# Side-chain substitutions in a minibinder against PhnG

The target was the phosphonate C-P lyase system protein PhnG from Rhodobacterales.

Target sequence: MAGADQDRAEWLGLLARADAAHLAGLWSRHGVTHTHRLLAGPETGMIRLTTTAGTTRFQFGEATCTRCVVELNGLRGYAVQLGSDLAKAEASACLDALLQSAPGLRAEILDPIRATLATERAEREQIVAATAVRFYTTRTSRDKCASR

Starting binder sequence: QKRRFVLETKFPSKSRPDDDLLLALAEAVNEFAEDGDEDLSEILQALIAAPPSSEDGKYDFEV

Predicted structure:
């Protein structure tokens, strides 16, 4: 259904940004009665995003990332995150499949993640407001300070 | 005024197109959502809407 697809897009983002220990606890608590099958990974690789403005190419980023795809309850669960945390990617993929198959768990799993990320976003927005020149700050800092 | 993006992935195992697209979606959101940039939300939605069939590890799309 269209509403289910929008809901899933949201929680894929929440799971990718969530703290690894938080996800491990959620999966340990809610996954004890479920088994899953690995379809891909968990494995570490690379991702790179570029864009073109006219004839000029820009690289937004290149990063180490970890992916996992599982099958749980006949559904495919999907995860990718920055870094090399294999266990987080597997837990995230399992939670994605669980959230599809058990709608009654969605609020219990997702609401704490939403609350934590909202707090972190508010704190980050205070910092960003203090450095409002986004274009200047991003490009100059990388060139001048040897990347961060 | 559409912008063209190329997302490249490399993983030890070969990927199926749908799996790589979903992996790219989560990574793109995580990598580029640091500032809450609305462009990154549009990039995520464009990746979801992109054709499922593509070359292994390379996705060319517009936003």
């Amino acid at each position: 259904m269209a509403g289910a697809d929008q809901d899933r897009a949201e929680w894929l983002g929440l799971l990718a940004r969530a703290d690894a220990a938080h996800l491990a606890g959620l999966w340990s608590r809610h996954g004890v009665t479920h088994t899953h099958r690995l379809l891909a990974g968990p494995e570490t690789g690379m991702i790179r995003l570029t864009t073109t403005a006219g004839t000029t190419r820009f690289q937004f980023g290149e990063a180490t990332c970890t992916r996992c795809v599982v099958e749980l309850n006949g559904l495919r669960g999907y995860a990718v995150q920055l870094g090399s945390d294999l266990a987080k990617a597997e837990a995230s993929a399992c939670l994605d499949a669980l959230l599809q198959s058990a709608p009654g768990l969605r609020a219990e799993i997702l609401d704490p993640i939403r609350a934590t990320l909202a707090t972190e976003r508010a704190e980050r927005e205070q910092i960003v407001a203090a450095t409002a020149v986004r274009f200047y700050t991003t490009r100059t800092s990388r060139d001048k300070c040897a990347s961060r | 005024q559409k912008r063209r993006f190329v997302l490249e992935t490399k993983f030890p195992s070969k990927s199926r197109p749908d799996d790589d697209l979903l992996l790219a979606l989560a990574e793109a959101v995580n990598e580029f959502a640091e500032d809450g940039d609305e462009d990154l939300s549009e990039i995520l939605q464009a990746l979801i809407a992109a054709p499922p069939s593509s070359e292994d590890g390379k996705y060319d799309f517009e936003v």

All structures and outcomes here came from computed predictions, and no affinity was measured.

1. D19S+N30S yielded a binder predicted to grip the target about as firmly as the parent sequence, initially the starting binder. Binder loop position 19 made no lasting contact as either residue, and position 30, in the first helix, only grazed target R17 before and after. Neither substitution was kept.

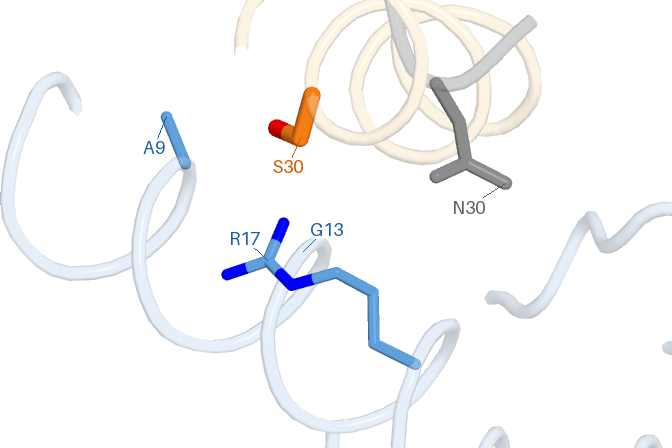
N30S near target A9, G13 and R17, with the old side chain gray, the new one orange and target residues blue. Dashes in these pictures mark polar contacts in a single prediction; the description keeps to bonds found in a majority of the models.

2. With K10L+L23E, predicted binding was compromised, and the parent was retained. Binder K10, in the first strand, had paired its backbone with target M46 and rested against that residue, whereas helical L23 had no stable contact. The variant could not be placed reliably on the target, so the responsible substitution remained unclear.

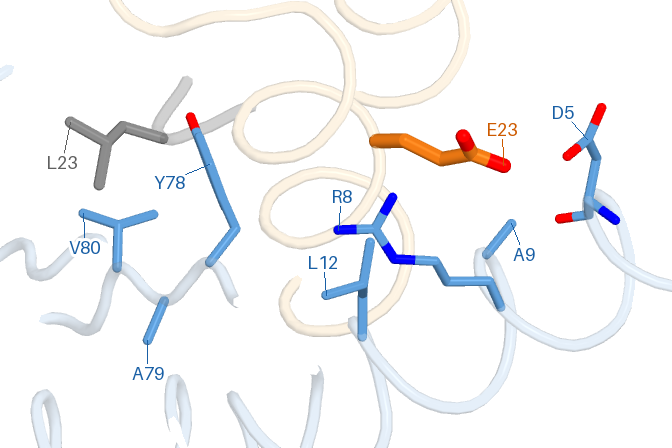
L23E, overlaid on the parent's pose, near target D5, R8, A9 and L12.

3. The L23P+F32L variant was predicted to bind much like the parent and was set aside. Binder P23 brushed target L12, while position 32, in the same helix, moved from target F60 to L82. One hydrophobic contact apparently stood in for another.

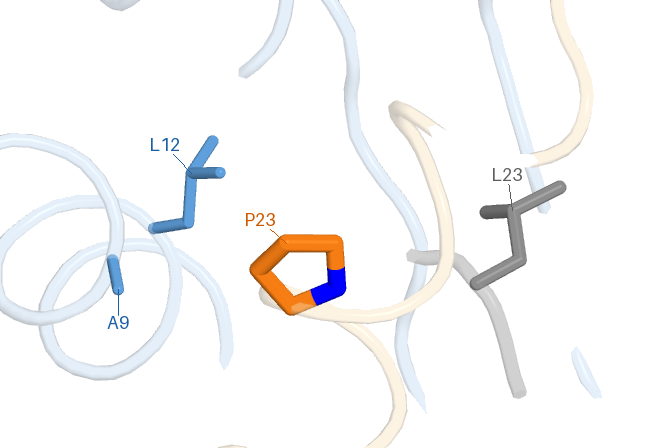
L23P beside target A9 and L12.

4. Once S13A+E27V was made, the modelled grip stayed about the same, and the parent stood. Binder loop residue 13 lost its side-chain hydrogen bonds to target E43 and R67 but kept those of its backbone. V27 lay against target A9 and L12, where binder E27 had made no stable contact. The pose shifted, binder D35 gained a salt bridge to target R124, and binder K10 lost its packing on target M46. Gains and losses may have cancelled.

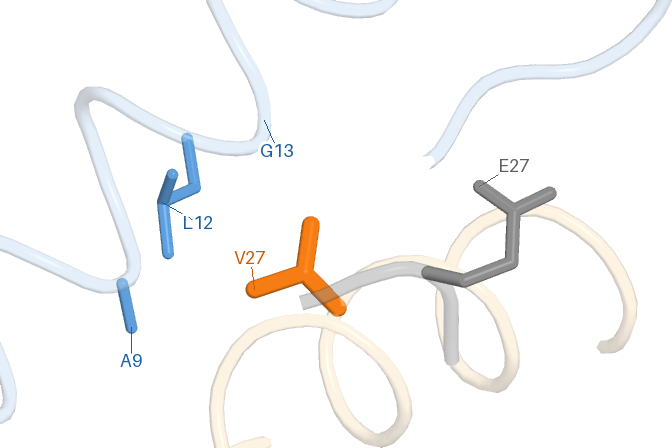
E27V beside target A9, L12 and G13.

5. The E8Y+E34Q change seemed to do little to predicted binding and was not adopted. Binder strand residue 8 traded a salt bridge with target R48 for packing against it, and their backbone pairing survived. An aromatic ring can lie along an arginine, which may have compensated for the lost charge. Helical position 34 stayed out of contact.

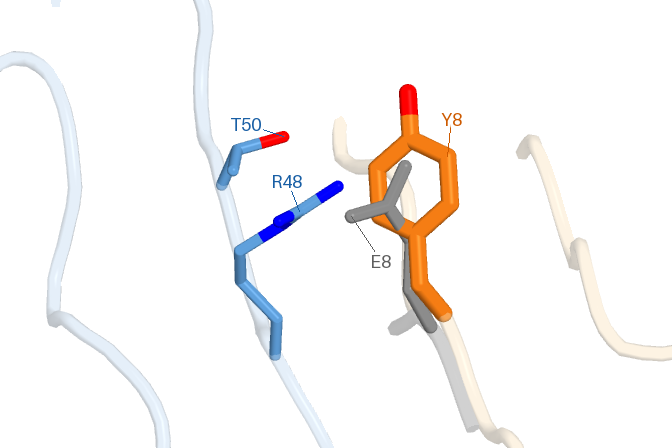
E8Y beside target R48 and T50.

6. With L21D+E31Q installed, the binder proved superior in prediction and became the parent sequence. Binder loop residue L21 had only skimmed target Y78, but D21 settled against it and formed a salt bridge with target R8. Helical Q31 packed against target L82, which E31 had scarcely reached, and binder E27 gained a salt bridge to target R17. An acid near arginine and a neutral amide near leucine were both plausible matches, although their contributions were not separated.

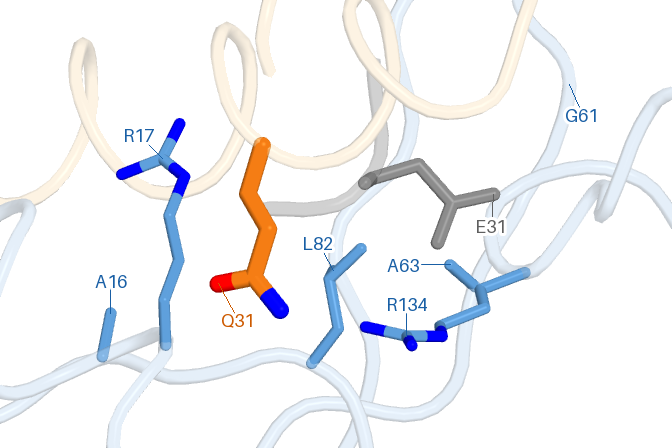
E31Q among target A16, R17, G61, A63 and L82.

7. F11D+D20N yielded a binder expected to grip far less firmly than the parent, and it was discarded. Binder F11, just past the first strand, had lain across target E43, T44, G45, C65 and R67, whereas loop residue D20 had only grazed target R67. No reliable pose emerged. Replacing so broad an aromatic contact with a small acid was the likelier cause, though D20N could have contributed.

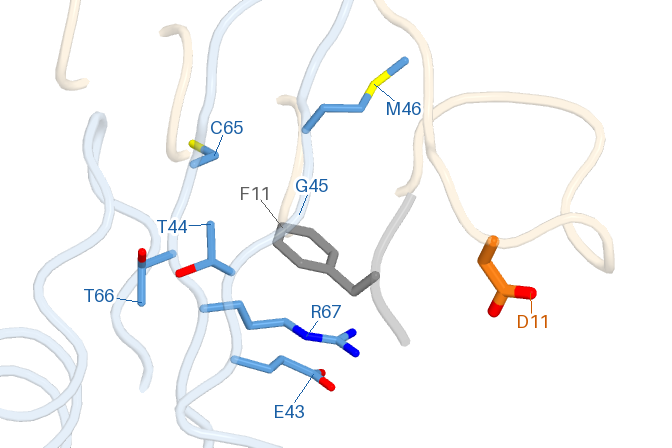
F11D, overlaid on the parent's pose, near target E43, T44, G45, C65 and R67.

8. With E8R+D37Y, predicted binding was impaired, so the parent remained. Binder residue 8 still paired its backbone with target R48, but their salt bridge gave way to two neighboring positive charges. New packing, by binder loop residue Y37 on target F60 and binder E27 on target A16, did not make up the difference. Since the variant with neutral Y8 had been tolerated, repulsion was a more plausible explanation than loss of the salt bridge alone.

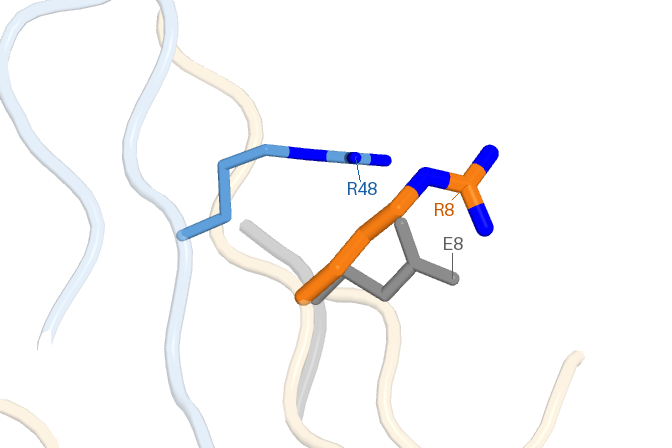
E8R beside target R48.

9. The L23Y+L40M variant was predicted to bind more tightly and was carried forward. In the parent, binder L23 had come to rest on target R8, A9 and L12. Y23 instead packed on target D5 and A9 and hydrogen-bonded to D5. Binder position 40, in the second helix, touched target F60 as either residue. The tyrosine, offering both a ring and a hydroxyl, was the more evident source of the gain, but it was not tested alone.

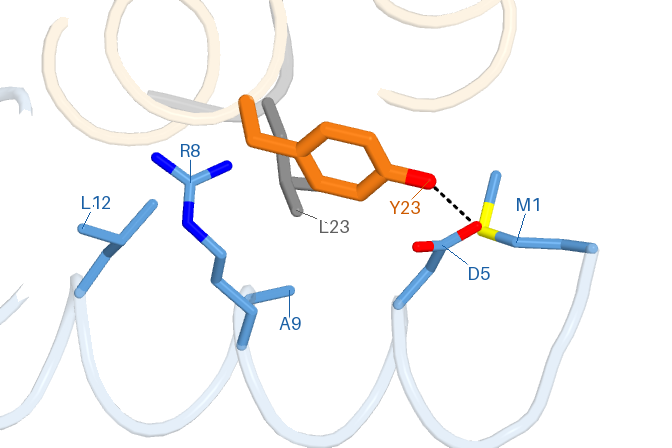
L23Y beside target D5, R8, A9 and L12.

10. Once T9S+D18M was made, the binder was expected to hold about as tightly as the parent, which was kept. Binder strand residue T9 had packed on target I47, whereas the smaller serine only brushed target M46 and I47. Binder loop residue 18 kept a backbone hydrogen bond to target R76 but lost one to Y78, and binder F11 gained contact with target T66. These small rearrangements appeared to balance.

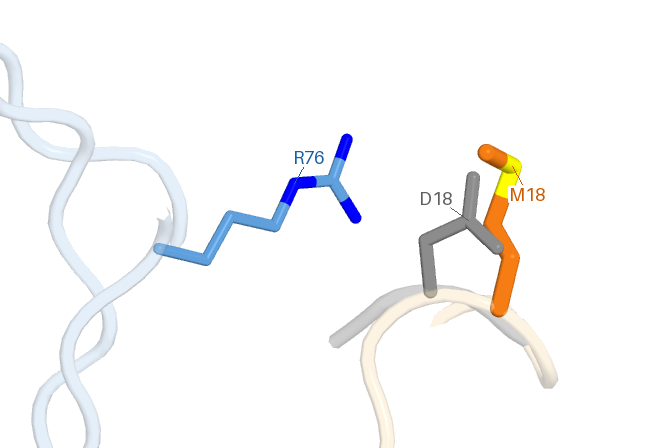
D18M beside target R76.

11. The F32I+F61A change seemed to hurt predicted binding severely and was rejected. Binder F32 had by then covered target I47, G61, E62, A63 and L82, and isoleucine no longer reached E62 or L82. Alanine at binder position 61, in the second strand, gave up the packing on target L49. Binder S13, D19 and I43 also lost interactions with target R67, R76 and F60, respectively. Removing two rings probably left the hydrophobic interface underfilled, although the earlier tolerance of L32 suggested that this position did not strictly require one.

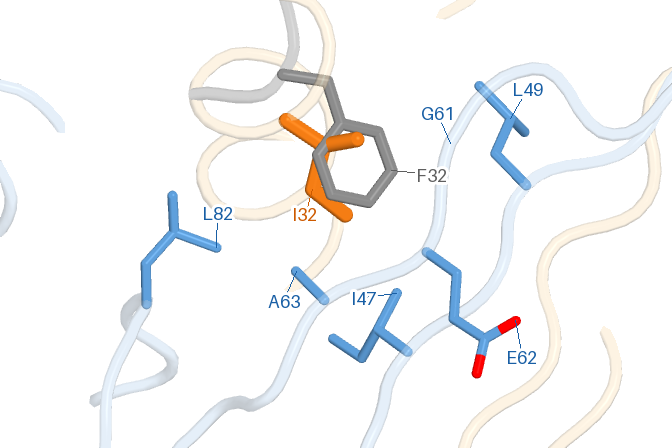
F32I among target I47, L49, G61, E62, A63 and L82.

12. With D18E+D19L installed, the binder proved stronger in the model and replaced the parent. Binder E18 packed along target R76 in place of a backbone hydrogen bond to it, and kept the one to target Y78. Binder residue 19 exchanged a salt bridge with target R76 for packing on target L39 and A40. Elsewhere, binder E34 gained a salt bridge to target R17, while binder S13 lost its backbone bond to target R67. Covering a nonpolar patch may have been worth more than the former ion pair, but neither substitution could be credited alone.

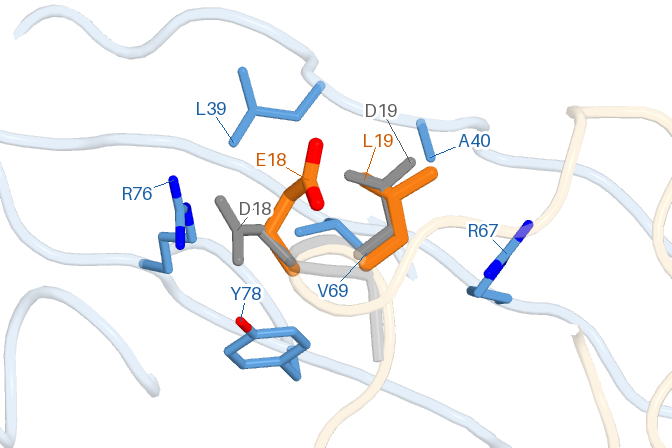
D18E+D19L near target L39, A40, R67, R76 and Y78.

13. P12D+E27Q yielded a binder predicted to grip less firmly, and it was dropped. Binder loop residue P12 had rested on target E43, and aspartate made a backbone hydrogen bond there but brought like charges together. Binder Q27 still packed on target L12 and G13 but lacked the salt bridge to R17. Binder A24 gained contact with target Y78, while binder E18, L19 and Q31 each lost an interaction. Either electrostatic change could have mattered, as the tolerated E27V had been tried before that salt bridge existed.

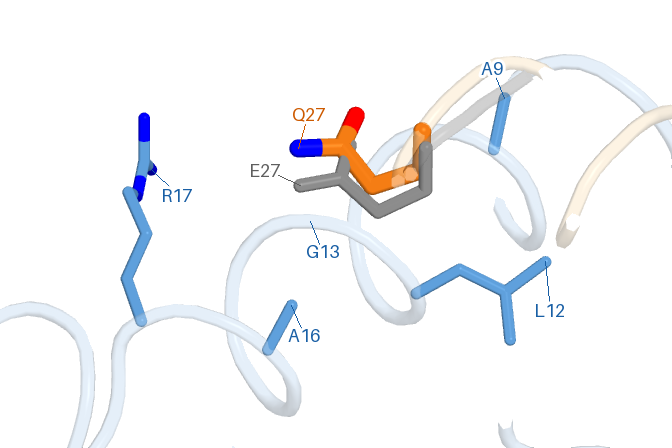
E27Q near target L12, G13, A16 and R17.

14. With K10R+F32M, predicted binding was essentially untouched, and the parent stayed. Binder R10 preserved both the backbone pairing and the packing with target M46. Binder M32 kept target G61 and A63 and added E62, but lost I47 and L82. Binder L7 picked up target I47, while binder L19 left target A40. Long, flexible side chains apparently served adequately at both positions.

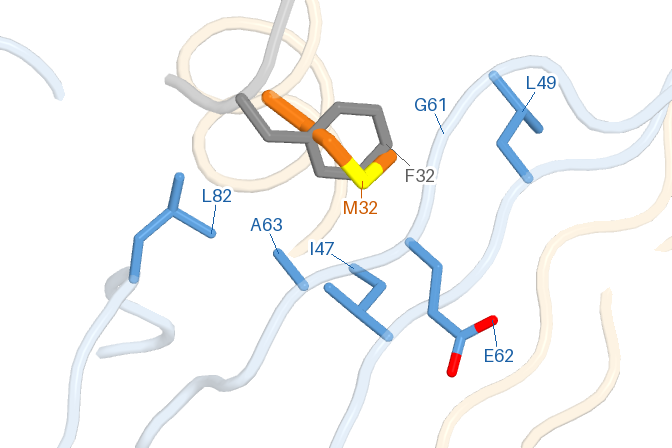
F32M among target I47, G61, E62, A63 and L82.

15. The K10I+S13W variant was predicted to bind far more loosely and was not kept. Binder I10 retained the contacts with target M46. Binder W13 packed on target E43 and R67 but lost both of the serine's hydrogen bonds to E43. Binder E18, L19 and E27 also lost interactions with target Y78, A40 and L12, respectively. Because the variant with A13 had been tolerated, tryptophan's bulk may have displaced the loop, though a cost from I10 was not excluded.

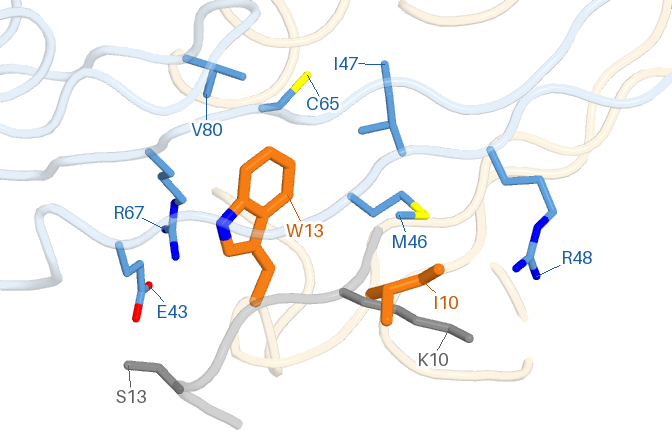
K10I+S13W near target E43, M46 and R67.

16. Once Y23R+L25V was made, the modelled grip loosened, and the parent was retained. Binder R23 touched target D5 but, despite their opposite charges, formed no salt bridge, and the tyrosine's hydrogen bond and A9 contact disappeared. Helical L25 had packed on target V80, whereas the shorter valine only grazed V80 and I47. Binder L7, L19 and A24 gained packing, but the L19 contact with target A40, the E18 bond to target Y78 and the D20 salt bridge to target R67 were lost. A poorer fit of the helix was the probable cause.

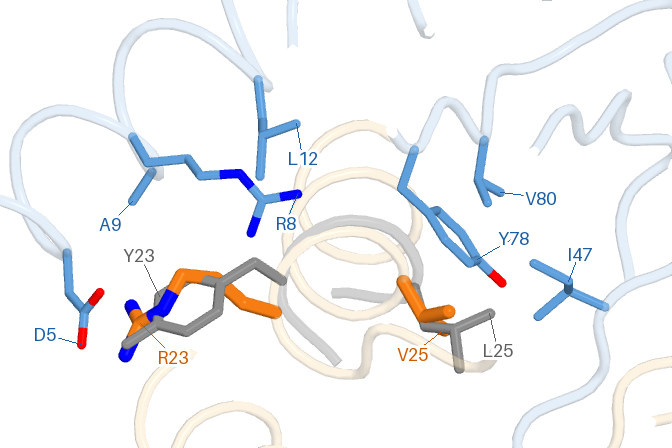
Y23R+L25V near target D5, A9, I47 and V80.

The best design was variant 12, which carried D18E+D19L+L21D+L23Y+E31Q+L40M. It had a confidently modelled interface and was predicted to bind far better than the starting binder.

Final binder sequence: QKRRFVLETKFPSKSRPELDDLYALAEAVNQFAEDGDEDMSEILQALIAAPPSSEDGKYDFEV

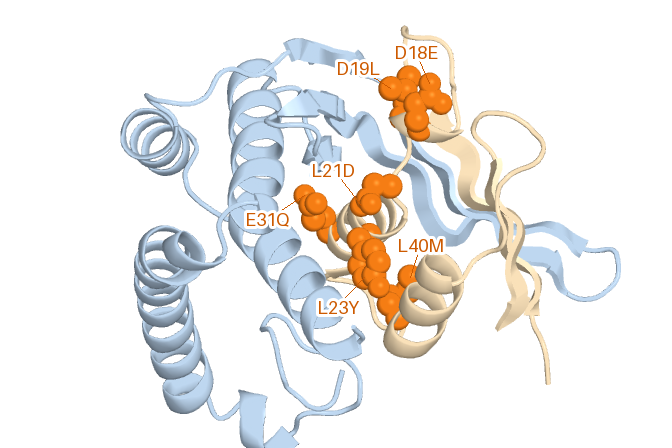
The whole final complex, with the target pale blue, the binder pale orange and side chains differing from the start as orange spheres.

The predictions favored a binder whose first strand paired through residues 4, 6, 8 and 10 with target T52, T50, R48 and M46. Hydrophobic binder side chains carried much of the remaining interface: F5, L7 and F61 on target L49, F11 across the target's E43–G45 loop, L19 on target L39 and A40, and L25 on target V80. Binder position 32 suited phenylalanine, with leucine or methionine tolerated. Acids at binder positions 8, 20, 21, 27 and 34 met target R48, R67, R8 and R17, while binder Y23 and Q31 combined packing with hydrogen bonds at target D5 and L82.

With the caveat that substitutions were always tested in pairs, the predictions disfavored like charges opposite target R48 or E43, charged residues at binder position 23, and a bulky residue at 13. They also argued against shrinking the binder's hydrophobic anchors, particularly F11 or the F32 and F61 pair.